# Designing a minibinder against a DUF2867 protein

The target is a DUF2867 domain-containing protein from a Hyphomicrobiales bacterium, and the binder is a 92-residue helical miniprotein.

Target sequence: MAYVREVEIAQKDIDRILSGADFADNFIAMVDDQEITLEQAARRSFDVSPKWIEVLLAIRNIVVKPFGLRGASEEVKRLKSLPKEEVFGFFPVISQSPNEIILGFDDTHLDFRIRIYFQQIGDQKGICAATIVKTHNLFGRIYMFFVKPFHRVIVPAMLKQVR

Starting binder: MKKKFKKALKLYVLIMKEMAKEARKEGYDDAADEVYEYIKAVKKYFEDNEEKFSDKDFKILTSILLNAMGGGDPAGAAAFAFLLSKFFKKEE

Structure prediction before any mutation:
């Protein structure tokens, strides 16, 4: 059985988190430690990228440098300067409780959310990461089109790290 | 601008192919198949429509492609979407 798999997310949950969203998916990874807190599981999954993803990011940084991606460099610096409790990896925290962590940001091209929560399946606990996006214009929709295949590979790879 | 975009698209396709290979090694065959279908769709769309784009359009598309290549994790994908939007505010 796959350690990480895609699961459905109810429309009411999508609407609660980001009304008007035009993209949503949800992945679950089974957690070995039944006493792990949601914050601990989220940190294990999202604070550190798998090594092969780090290589892809390094290659991308080299490739994009000649194209003058200055705004991205400034925002990455801003995100890195945030207090550790205000981010999970690169994602700003919107809200956090023992039962639910919502990460994300709003932008002129798209708003995005990641909902992190536990779900019980039989006698096993899983960590879910639901990605919910609302695009605002054509550029946002084009960006999501190009990013989607990376997203659908990388999210399972990140969640697998919960073990 | 068109020539630069075509180079960026080649890089995008190459990175996606490498990602799909890694996904298969990790047992994510459905995800790898999705990546291949996206490659086909992207190539066909631009083959069919490239004459409809201005030089400004190609500049924006090149930036989108280059940022999409590096935003592969869910954190990175969304963070790069956020960072890329700052870039596009200058172009509009």
């Amino acid at each position: 059985m796959a350690y990480v798999r895609e699961v459905e997310i109810a429309q009411k949950d999508i609407d609660r988190i980001l009304s008007g969203a035009d993209f949503a998916d949800n992945f679950i990874a089974m957690v070995d430690d039944q006493e792990i807190t949601l914050e601990q599981a989220a940190r294990r999954s999202f604070d550190v990228s798998p090594k092969w993803i780090e290589v892809l990011l390094a290659i991308r940084n080299i490739v994009v440098k000649p194209f003058g991606l200055r705004g991205a460099s400034e925002e990455v610096k801003r995100l890195k300067s945030l207090p550790k409790e205000e981010v999970f990896g690169f994602f700003p925290v919107i809200s956090q409780s023992p039962n639910e962590i919502i990460l994300g940001f709003d932008d002129t091209h798209l708003d995005f959310r990641i909902r992190i929560y536990f779900q019980q399946i039989g006698d096993q606990k899983g960590i879910c990461a639901a990605t919910i996006v609302k695009t605002h214009n054509l550029f946002g929709r084009i960006y999501m089109f190009f990013v989607k295949p990376f997203h659908r590979v990388i999210v399972p790879a990140m969640l697998k790290q919960v073990r | 601008m068109k020539k630069k975009f075509k180079k960026a698209l080649k890089l995008y396709v190459l990175i996606m192919k490498e990602m799909a290979k890694e996904a298969r090694k990790e047992g994510y065959d459905d995800a790898a198949d999705e990546v291949y279908e996206y490659i086909k769709a992207v190539k066909k769309y631009f083959e069919d429509n490239e004459e409809k784009f201005s030089d400004k359009d190609f500049k924006i598309l090149t930036s989108i492609l280059l940022n999409a290549m590096g935003g592969g994790d869910p954190a990175g994908a969304a963070a790069f979407a956020f960072l890329l939007s700052k870039f596009f505010k200058k172009e509009e």

The site is largely helical and hydrophobic. Binder helices 1 to 3 meet a stretch of the target running from F139 to K160, helix 3 also reaches target R60, V64 and F67, and helix 4 lies near target A72 and E75.

All structures and outcomes here are computed predictions, with no experimental check. Each candidate edits the best binder so far, called the incumbent, and is compared with it.

## M16W and F87Y

Q: What is the expected binding outcome of M16W with F87Y?

A: Probably greatly diminished binding. In helix 1, M16 rests against target P149 and F150, while F87 in helix 4 has no lasting contact. The candidate yields no reliable pose. Tryptophan may be too bulky for the methionine's place, but the edits cannot be separated. The starting design remains the incumbent.

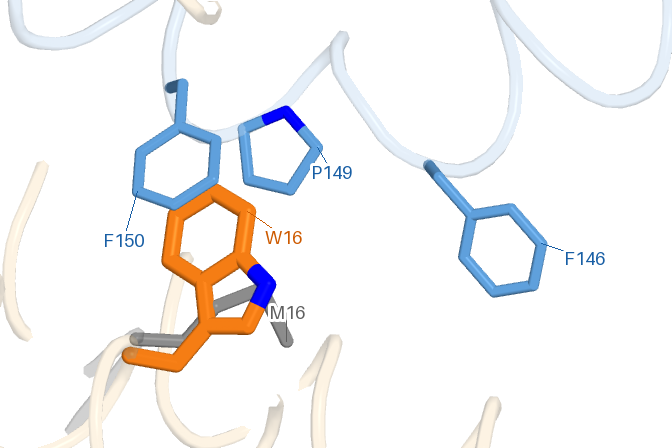
M16W beside target F146, P149 and F150, with the old side chain gray, the new one orange and the target's residues blue. In every panel, a dashed line is a polar contact in that particular model; the text counts only contacts that most of the models share.

## Y12F and F80Y

Q: Plainly put, do Y12F and F80Y help or harm predicted binding?

A: Neither, really. Y12 in helix 1 lies against target F146 and F150 and hydrogen-bonds to the F146 backbone. Phenylalanine loses that bond but keeps the packing, which suggests the ring matters more than the hydroxyl. Position 80 in helix 4 only grazes target Y143 with either residue. Neither edit is kept.

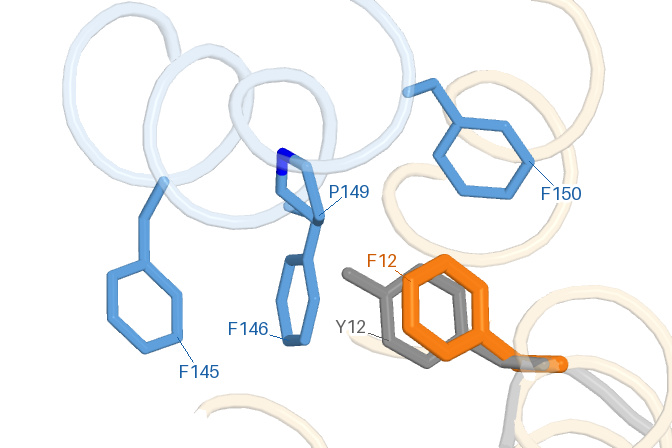
Y12F with target F145, F146, P149 and F150.

## A75I and F82N

Q: How would you characterise the impact of A75I and F82N on the bound state?

A: The modelled bound state is essentially unaltered. In helix 4, isoleucine extends position 75's reach from target F90 to A72 and V76 as well. Asparagine gives up F82's contact with target E75, and binder L83 leaves target A72. Gains and losses may cancel, and the incumbent stays.

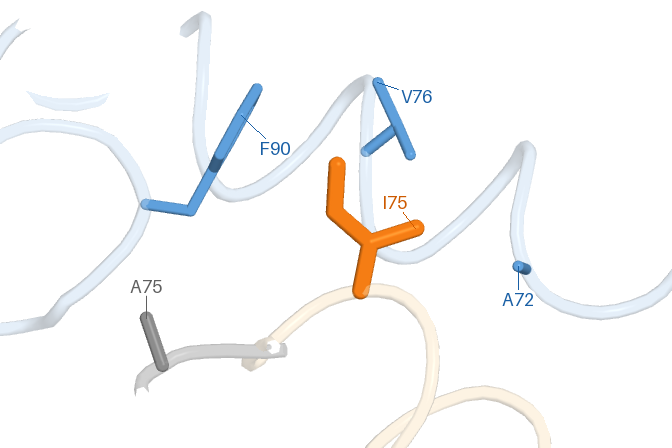
A75I with target A72, V76 and F90, the old binder superimposed on the new pose.

## N67D and G70K

Q: Can I order N67D with G70K without worrying about losing binding?

A: On the prediction, yes: binding should hold steady. In helix 3, N67 hydrogen-bonds to target R60 and touches L69, whereas aspartate only brushes target F139 and Y143. The pose shifts, and K70, replacing a glycine with little contact, takes over both partners, bonding to R60 through the backbone. This apparent handover is not kept.

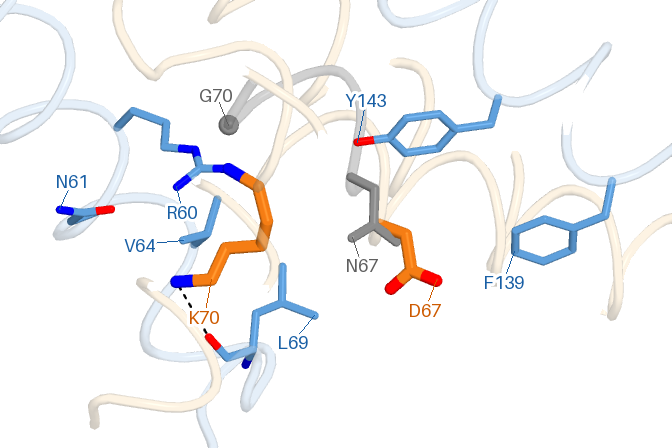
G70K and N67D with target R60, N61, V64, L69, F139 and Y143, the old binder superimposed on the new pose.

## A81L and S85L

Q: Is predicted binding enhanced by the A81L and S85L variant?

A: No, it is essentially unaltered. In helix 4, A81 skims target F105, and S85 skims target D107 and H109. The pose shifts and neither leucine finds a steady partner, so the extra hydrophobic surface seems to go unused. The incumbent stays.

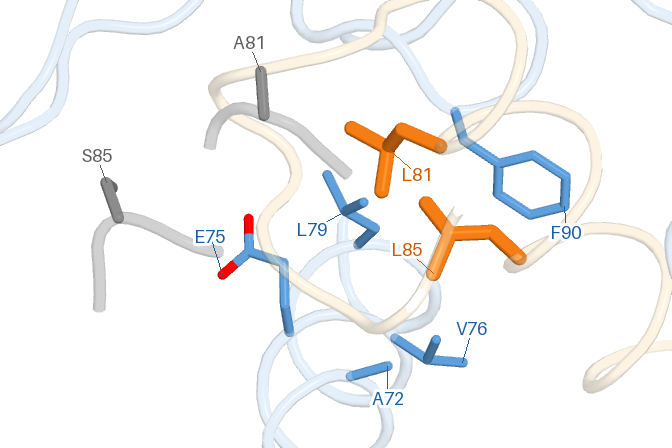
S85L and A81L with target A72, E75, V76, L79 and F90, the old binder superimposed on the new pose.

## Y12K

Q: What is the expected binding outcome of Y12K?

A: Probably diminished binding. Helix 1 loses the ring that sits against target F146 and F150, along with its hydrogen bond, and no dependable pose emerges. A flexible, charged lysine is probably a poor match for two phenylalanines. Y12 stays.

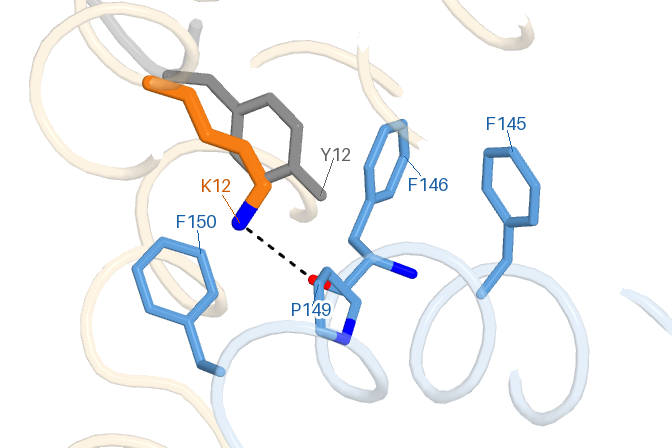
Y12K with target F145, F146, P149 and F150.

## G71D and E92R

Q: Do G71D and E92R help or harm predicted binding?

A: Neither, to speak of. G71, in the loop after helix 3, hardly reaches target V147. Aspartate packs against it and hydrogen-bonds to target Y143. At the binder's C-terminus, arginine loses E92's faint contact with target H109. Burying a charge may cost what the new bond earns, and neither edit is kept.

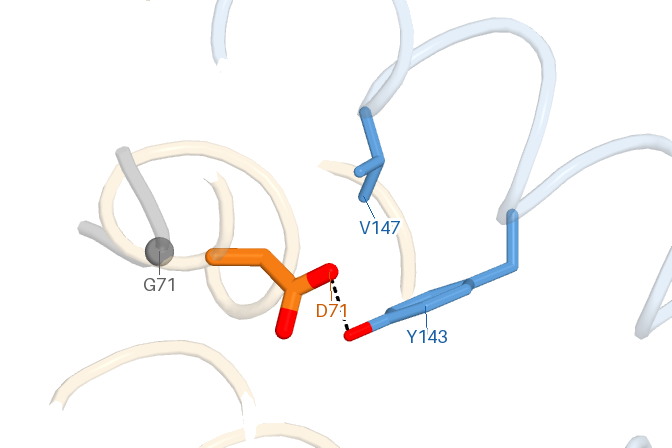
G71D with target Y143 and V147.

## N67V and P74A

Q: How do N67V and P74A affect the bound state?

A: The bound state is predicted to be stabilised. In helix 3, valine trades N67's hydrogen bond to target R60 and contact with L69 for packing against target Y143. In helix 4, position 74 moves from target M158 to F90. A nonpolar valine plausibly suits the aromatic surface, though either edit could be responsible. Both enter the new incumbent.

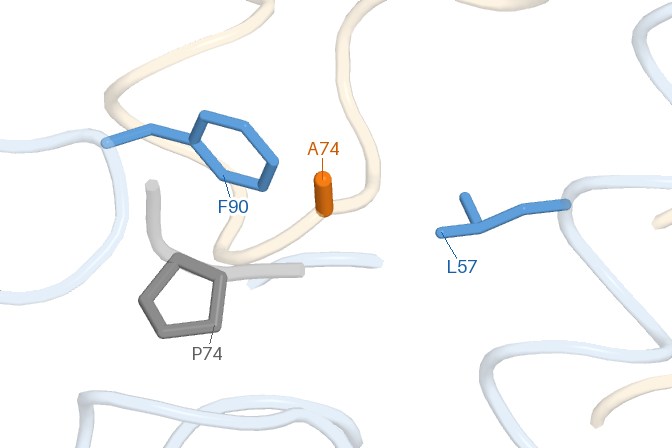
P74A with target L57 and F90, the old binder superimposed on the new pose.

## A23W

Q: Can I order A23W without worrying about losing binding?

A: No, predicted binding drops sharply. A23 in helix 1 sits just within reach of target W52 and V153. That might look like a gap to fill, but tryptophan leaves no credible pose. There is probably too little room for its double ring, and A23 stays.

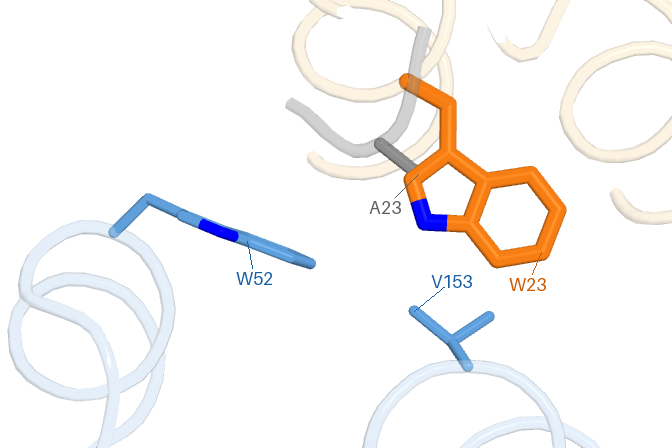
A23W with target W52 and V153, the variant superimposed on the earlier design's pose.

## A23N and F82Y

Q: Is binding enhanced by the A23N and F82Y variant?

A: No, it is predicted to be much diminished. Asparagine puts a polar group in helix 1 near target W52 and V153, and tyrosine adds a hydroxyl to the helix 4 ring that meets target E75. No trustworthy pose results. The tryptophan result makes position 23 the natural suspect, but F82Y is not cleared. Both are dropped.

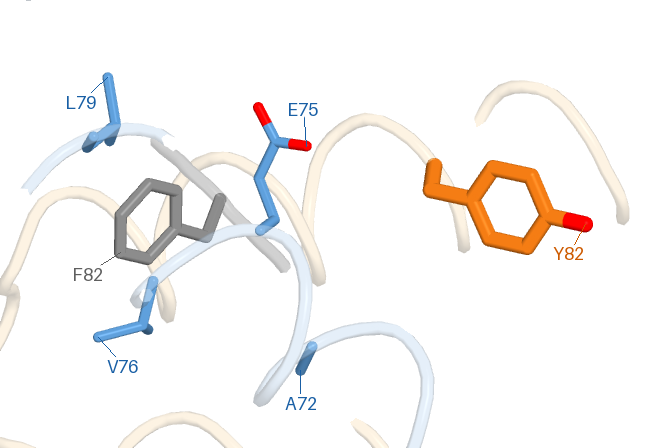
F82Y with target A72, E75, V76 and L79, the variant superimposed on the earlier design's pose.

## A68L

Q: What is the expected binding outcome of A68L?

A: Probably weaker binding. A68 in helix 3 nestles against target Y143 and F146. Leucine adds target V147, but the pose shifts: binder K4 leaves target F67, and V67 and A74 lose target Y143 and F90. The larger side chain seems to gain locally by displacing its neighbours. A68 stays.

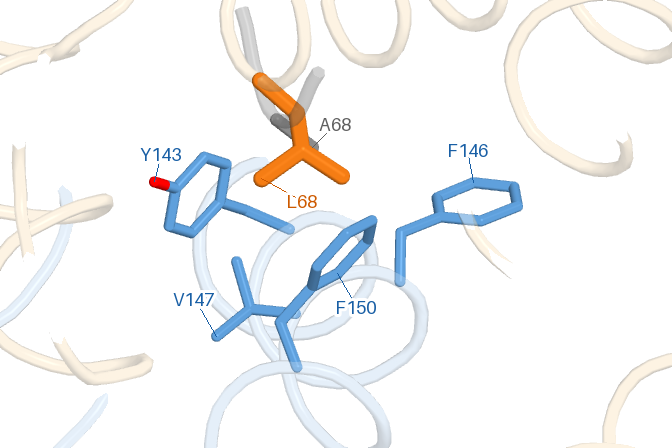
A68L with target Y143, F146, V147 and F150.

## Y38H

Q: In plain terms, does Y38H help or harm predicted binding?

A: It helps. Y38 in helix 2 lies against target K148 and P149, while histidine keeps P149 and exchanges K148 for F145. Binder V42 gains target F146 and A78 gains target E75, although binder M19, L61 and A74 lose contacts. The smaller ring may let helix 2 settle better on the target's phenylalanines. Y38H joins the incumbent.

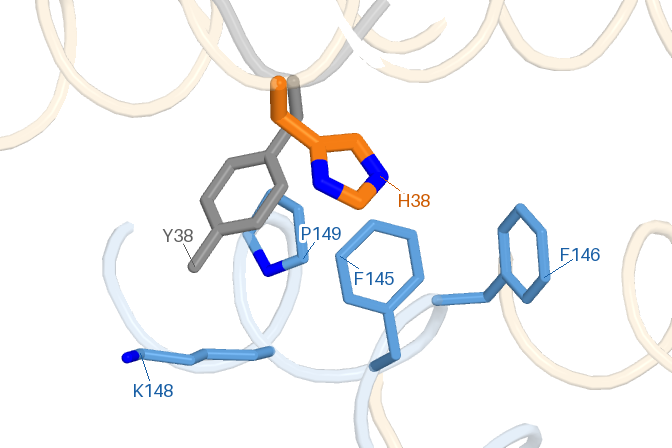
Y38H with target F145, F146, K148 and P149.

## A68Q and F82V

Q: How would you characterise the impact of A68Q and F82V on the bound state?

A: The modelled bound state is destabilised. In helix 3, glutamine keeps target F146 and swaps V147 for Y143 and F150. In helix 4, V82 meets target L69, where phenylalanine only grazed target G71. Despite gains at binder H38 and K59, Y12 loses both its packing and its hydrogen bond with target F146. As with leucine, crowding at 68 is plausible, though F82V may contribute. Neither is kept.

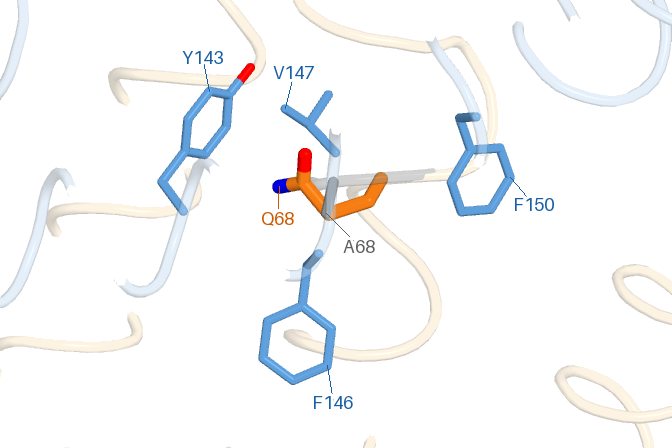
A68Q with target Y143, F146, V147 and F150.

## A23W with H38 in place

Q: Can I order A23W on this incumbent without worrying about losing binding?

A: No, binding is expected to fall steeply. A23 now packs against target V153, and tryptophan again leaves no convincing pose. The same result in two backgrounds strengthens the inference that this spot in helix 1 needs a small residue. The incumbent stays.

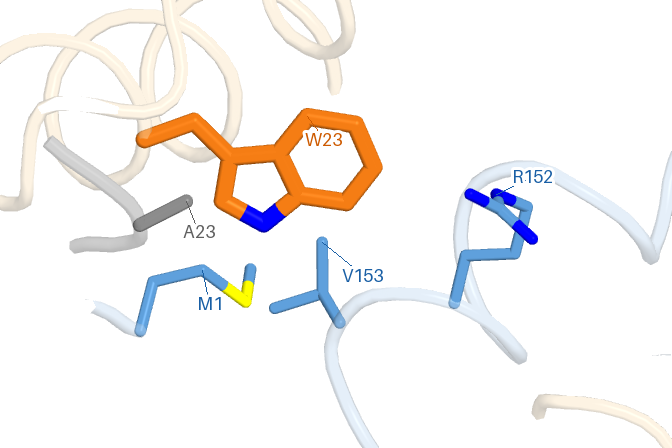
A23W with target M1, R152 and V153.

## E34K and A81K

Q: Is binding enhanced by the E34K and A81K variant?

A: No, predicted binding is diminished. E34 in helix 2 forms a salt bridge with target R152, and lysine, sharing the arginine's charge, loses contact altogether. In helix 4, K81 touches target D107 as alanine did, without forming a salt bridge. The lost charge pair is the likelier cause, though it is not tested alone. Both edits are dropped.

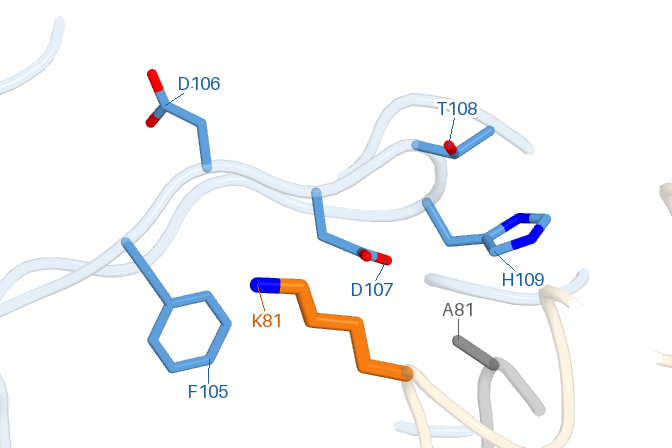
A81K with target F105, D106, D107, T108 and H109.

## M16G and A31I

Q: What is the expected binding outcome of M16G with A31I?

A: Probably improved binding. In helix 1, glycine gives up M16's packing on target P149 and retains only a trace of F150. In helix 2, A31 scarcely reaches target R152 and V153, whereas isoleucine packs against target F27 and R152. Binder Y28 also gains a hydrogen bond to the backbone of target V4. Isoleucine may fill spare room while glycine permits a closer approach, but their shares are unknown. Both enter the incumbent.

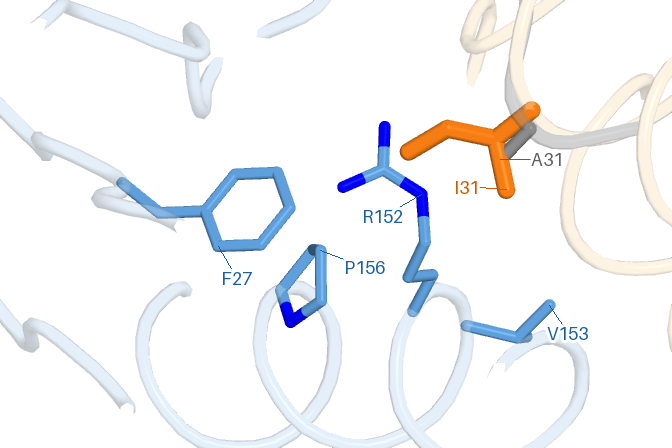
A31I with target F27, R152, V153 and P156.

## L65M and A78D

Q: Do L65M and A78D help or harm predicted binding?

A: Neither, really. In helix 3, methionine meets target F146 just as leucine does, a conservative hydrophobic swap. In helix 4, D78 keeps alanine's contact with target E75 but brings two negative charges together. The contacts do not show why this has no evident cost. The incumbent stays.

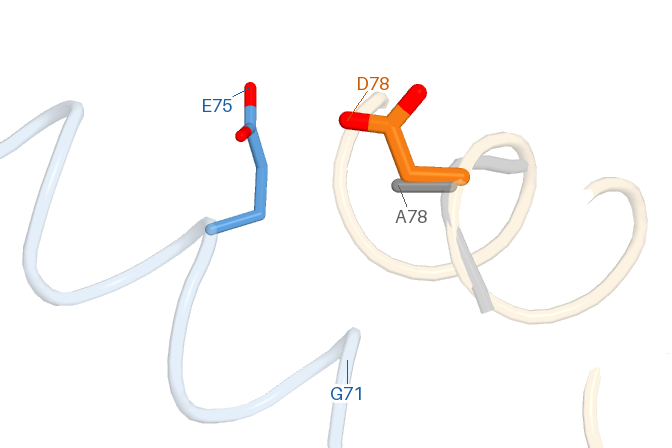
A78D with target G71 and E75.

## Y12M

Q: What impact does Y12M have on the bound state?

A: It is predicted to be strongly destabilised. Methionine in helix 1 still touches target F146 and F150 but loses the hydrogen bond. Binder V67 and M69 also lose target Y143 and R60. Since phenylalanine is tolerated earlier without that bond and lysine is not, the missing aromatic ring is the likely problem. Y12 stays.

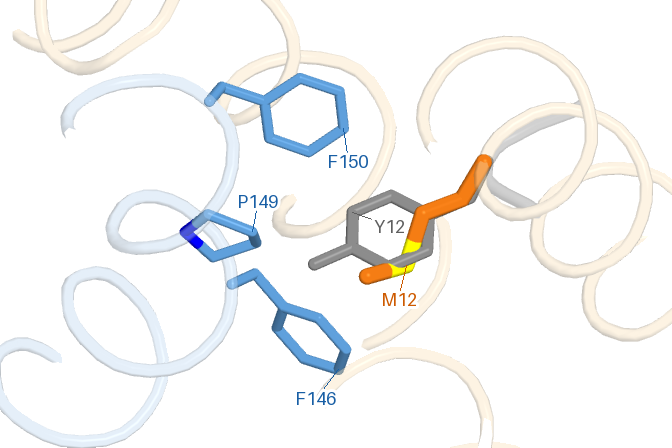
Y12M with target F146, P149 and F150.

## The resulting design

The overall best carries M16G, A31I, Y38H, N67V and P74A. It is predicted to bind far better than the starting design, with a confidently modelled interface.

Final binder: MKKKFKKALKLYVLIGKEMAKEARKEGYDDIADEVYEHIKAVKKYFEDNEEKFSDKDFKILTSILLVAMGGGDAAGAAAFAFLLSKFFKKEE

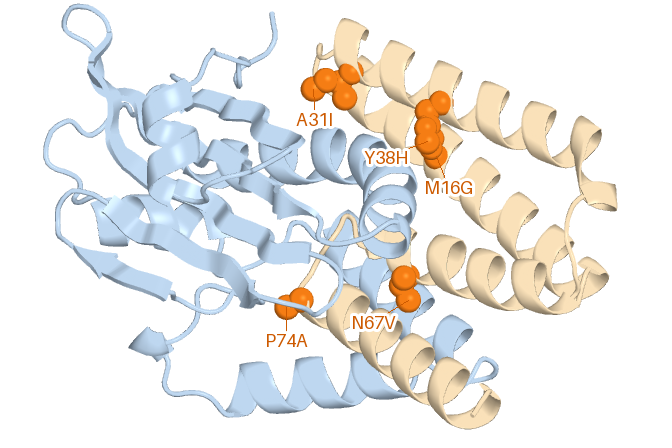
The whole final complex, with the target pale blue, the binder pale orange and side chains that differ from the start as orange spheres.

## What this target wants

The predictions favor hydrophobic cover for the target's aromatic stretch, especially F146 and F150. An aromatic ring at binder position 12 has the clearest support. Around it, binder V42, F46, I64, L65 and A68 meet target F146, while binder I15, M19 and M69 meet target F150. In helix 4, F80, L84 and F88 cover target F139. Most of these supporting residues are not tested individually.

Histidine is favored over tyrosine at binder position 38, beside target F145 and P149. Valine at 67 with alanine at 74, and glycine at 16 with isoleucine at 31, are supported only as pairs. An acidic residue at 34 appears to suit target R152, and the final model also pairs binder E26 and D73 with target K160 and R60.

The predictions favor keeping alanine at binder positions 23 and 68, where every larger replacement comes with poorer modelled binding. They also argue against losing the ring at 12 and, less directly, against tryptophan at 16 or a positive charge at 34. The larger hydrophobic residues tried at 75, 81 and 85 bring no evident gain, so an added side chain seems worthwhile only where it fits without disturbing the rest of the interface.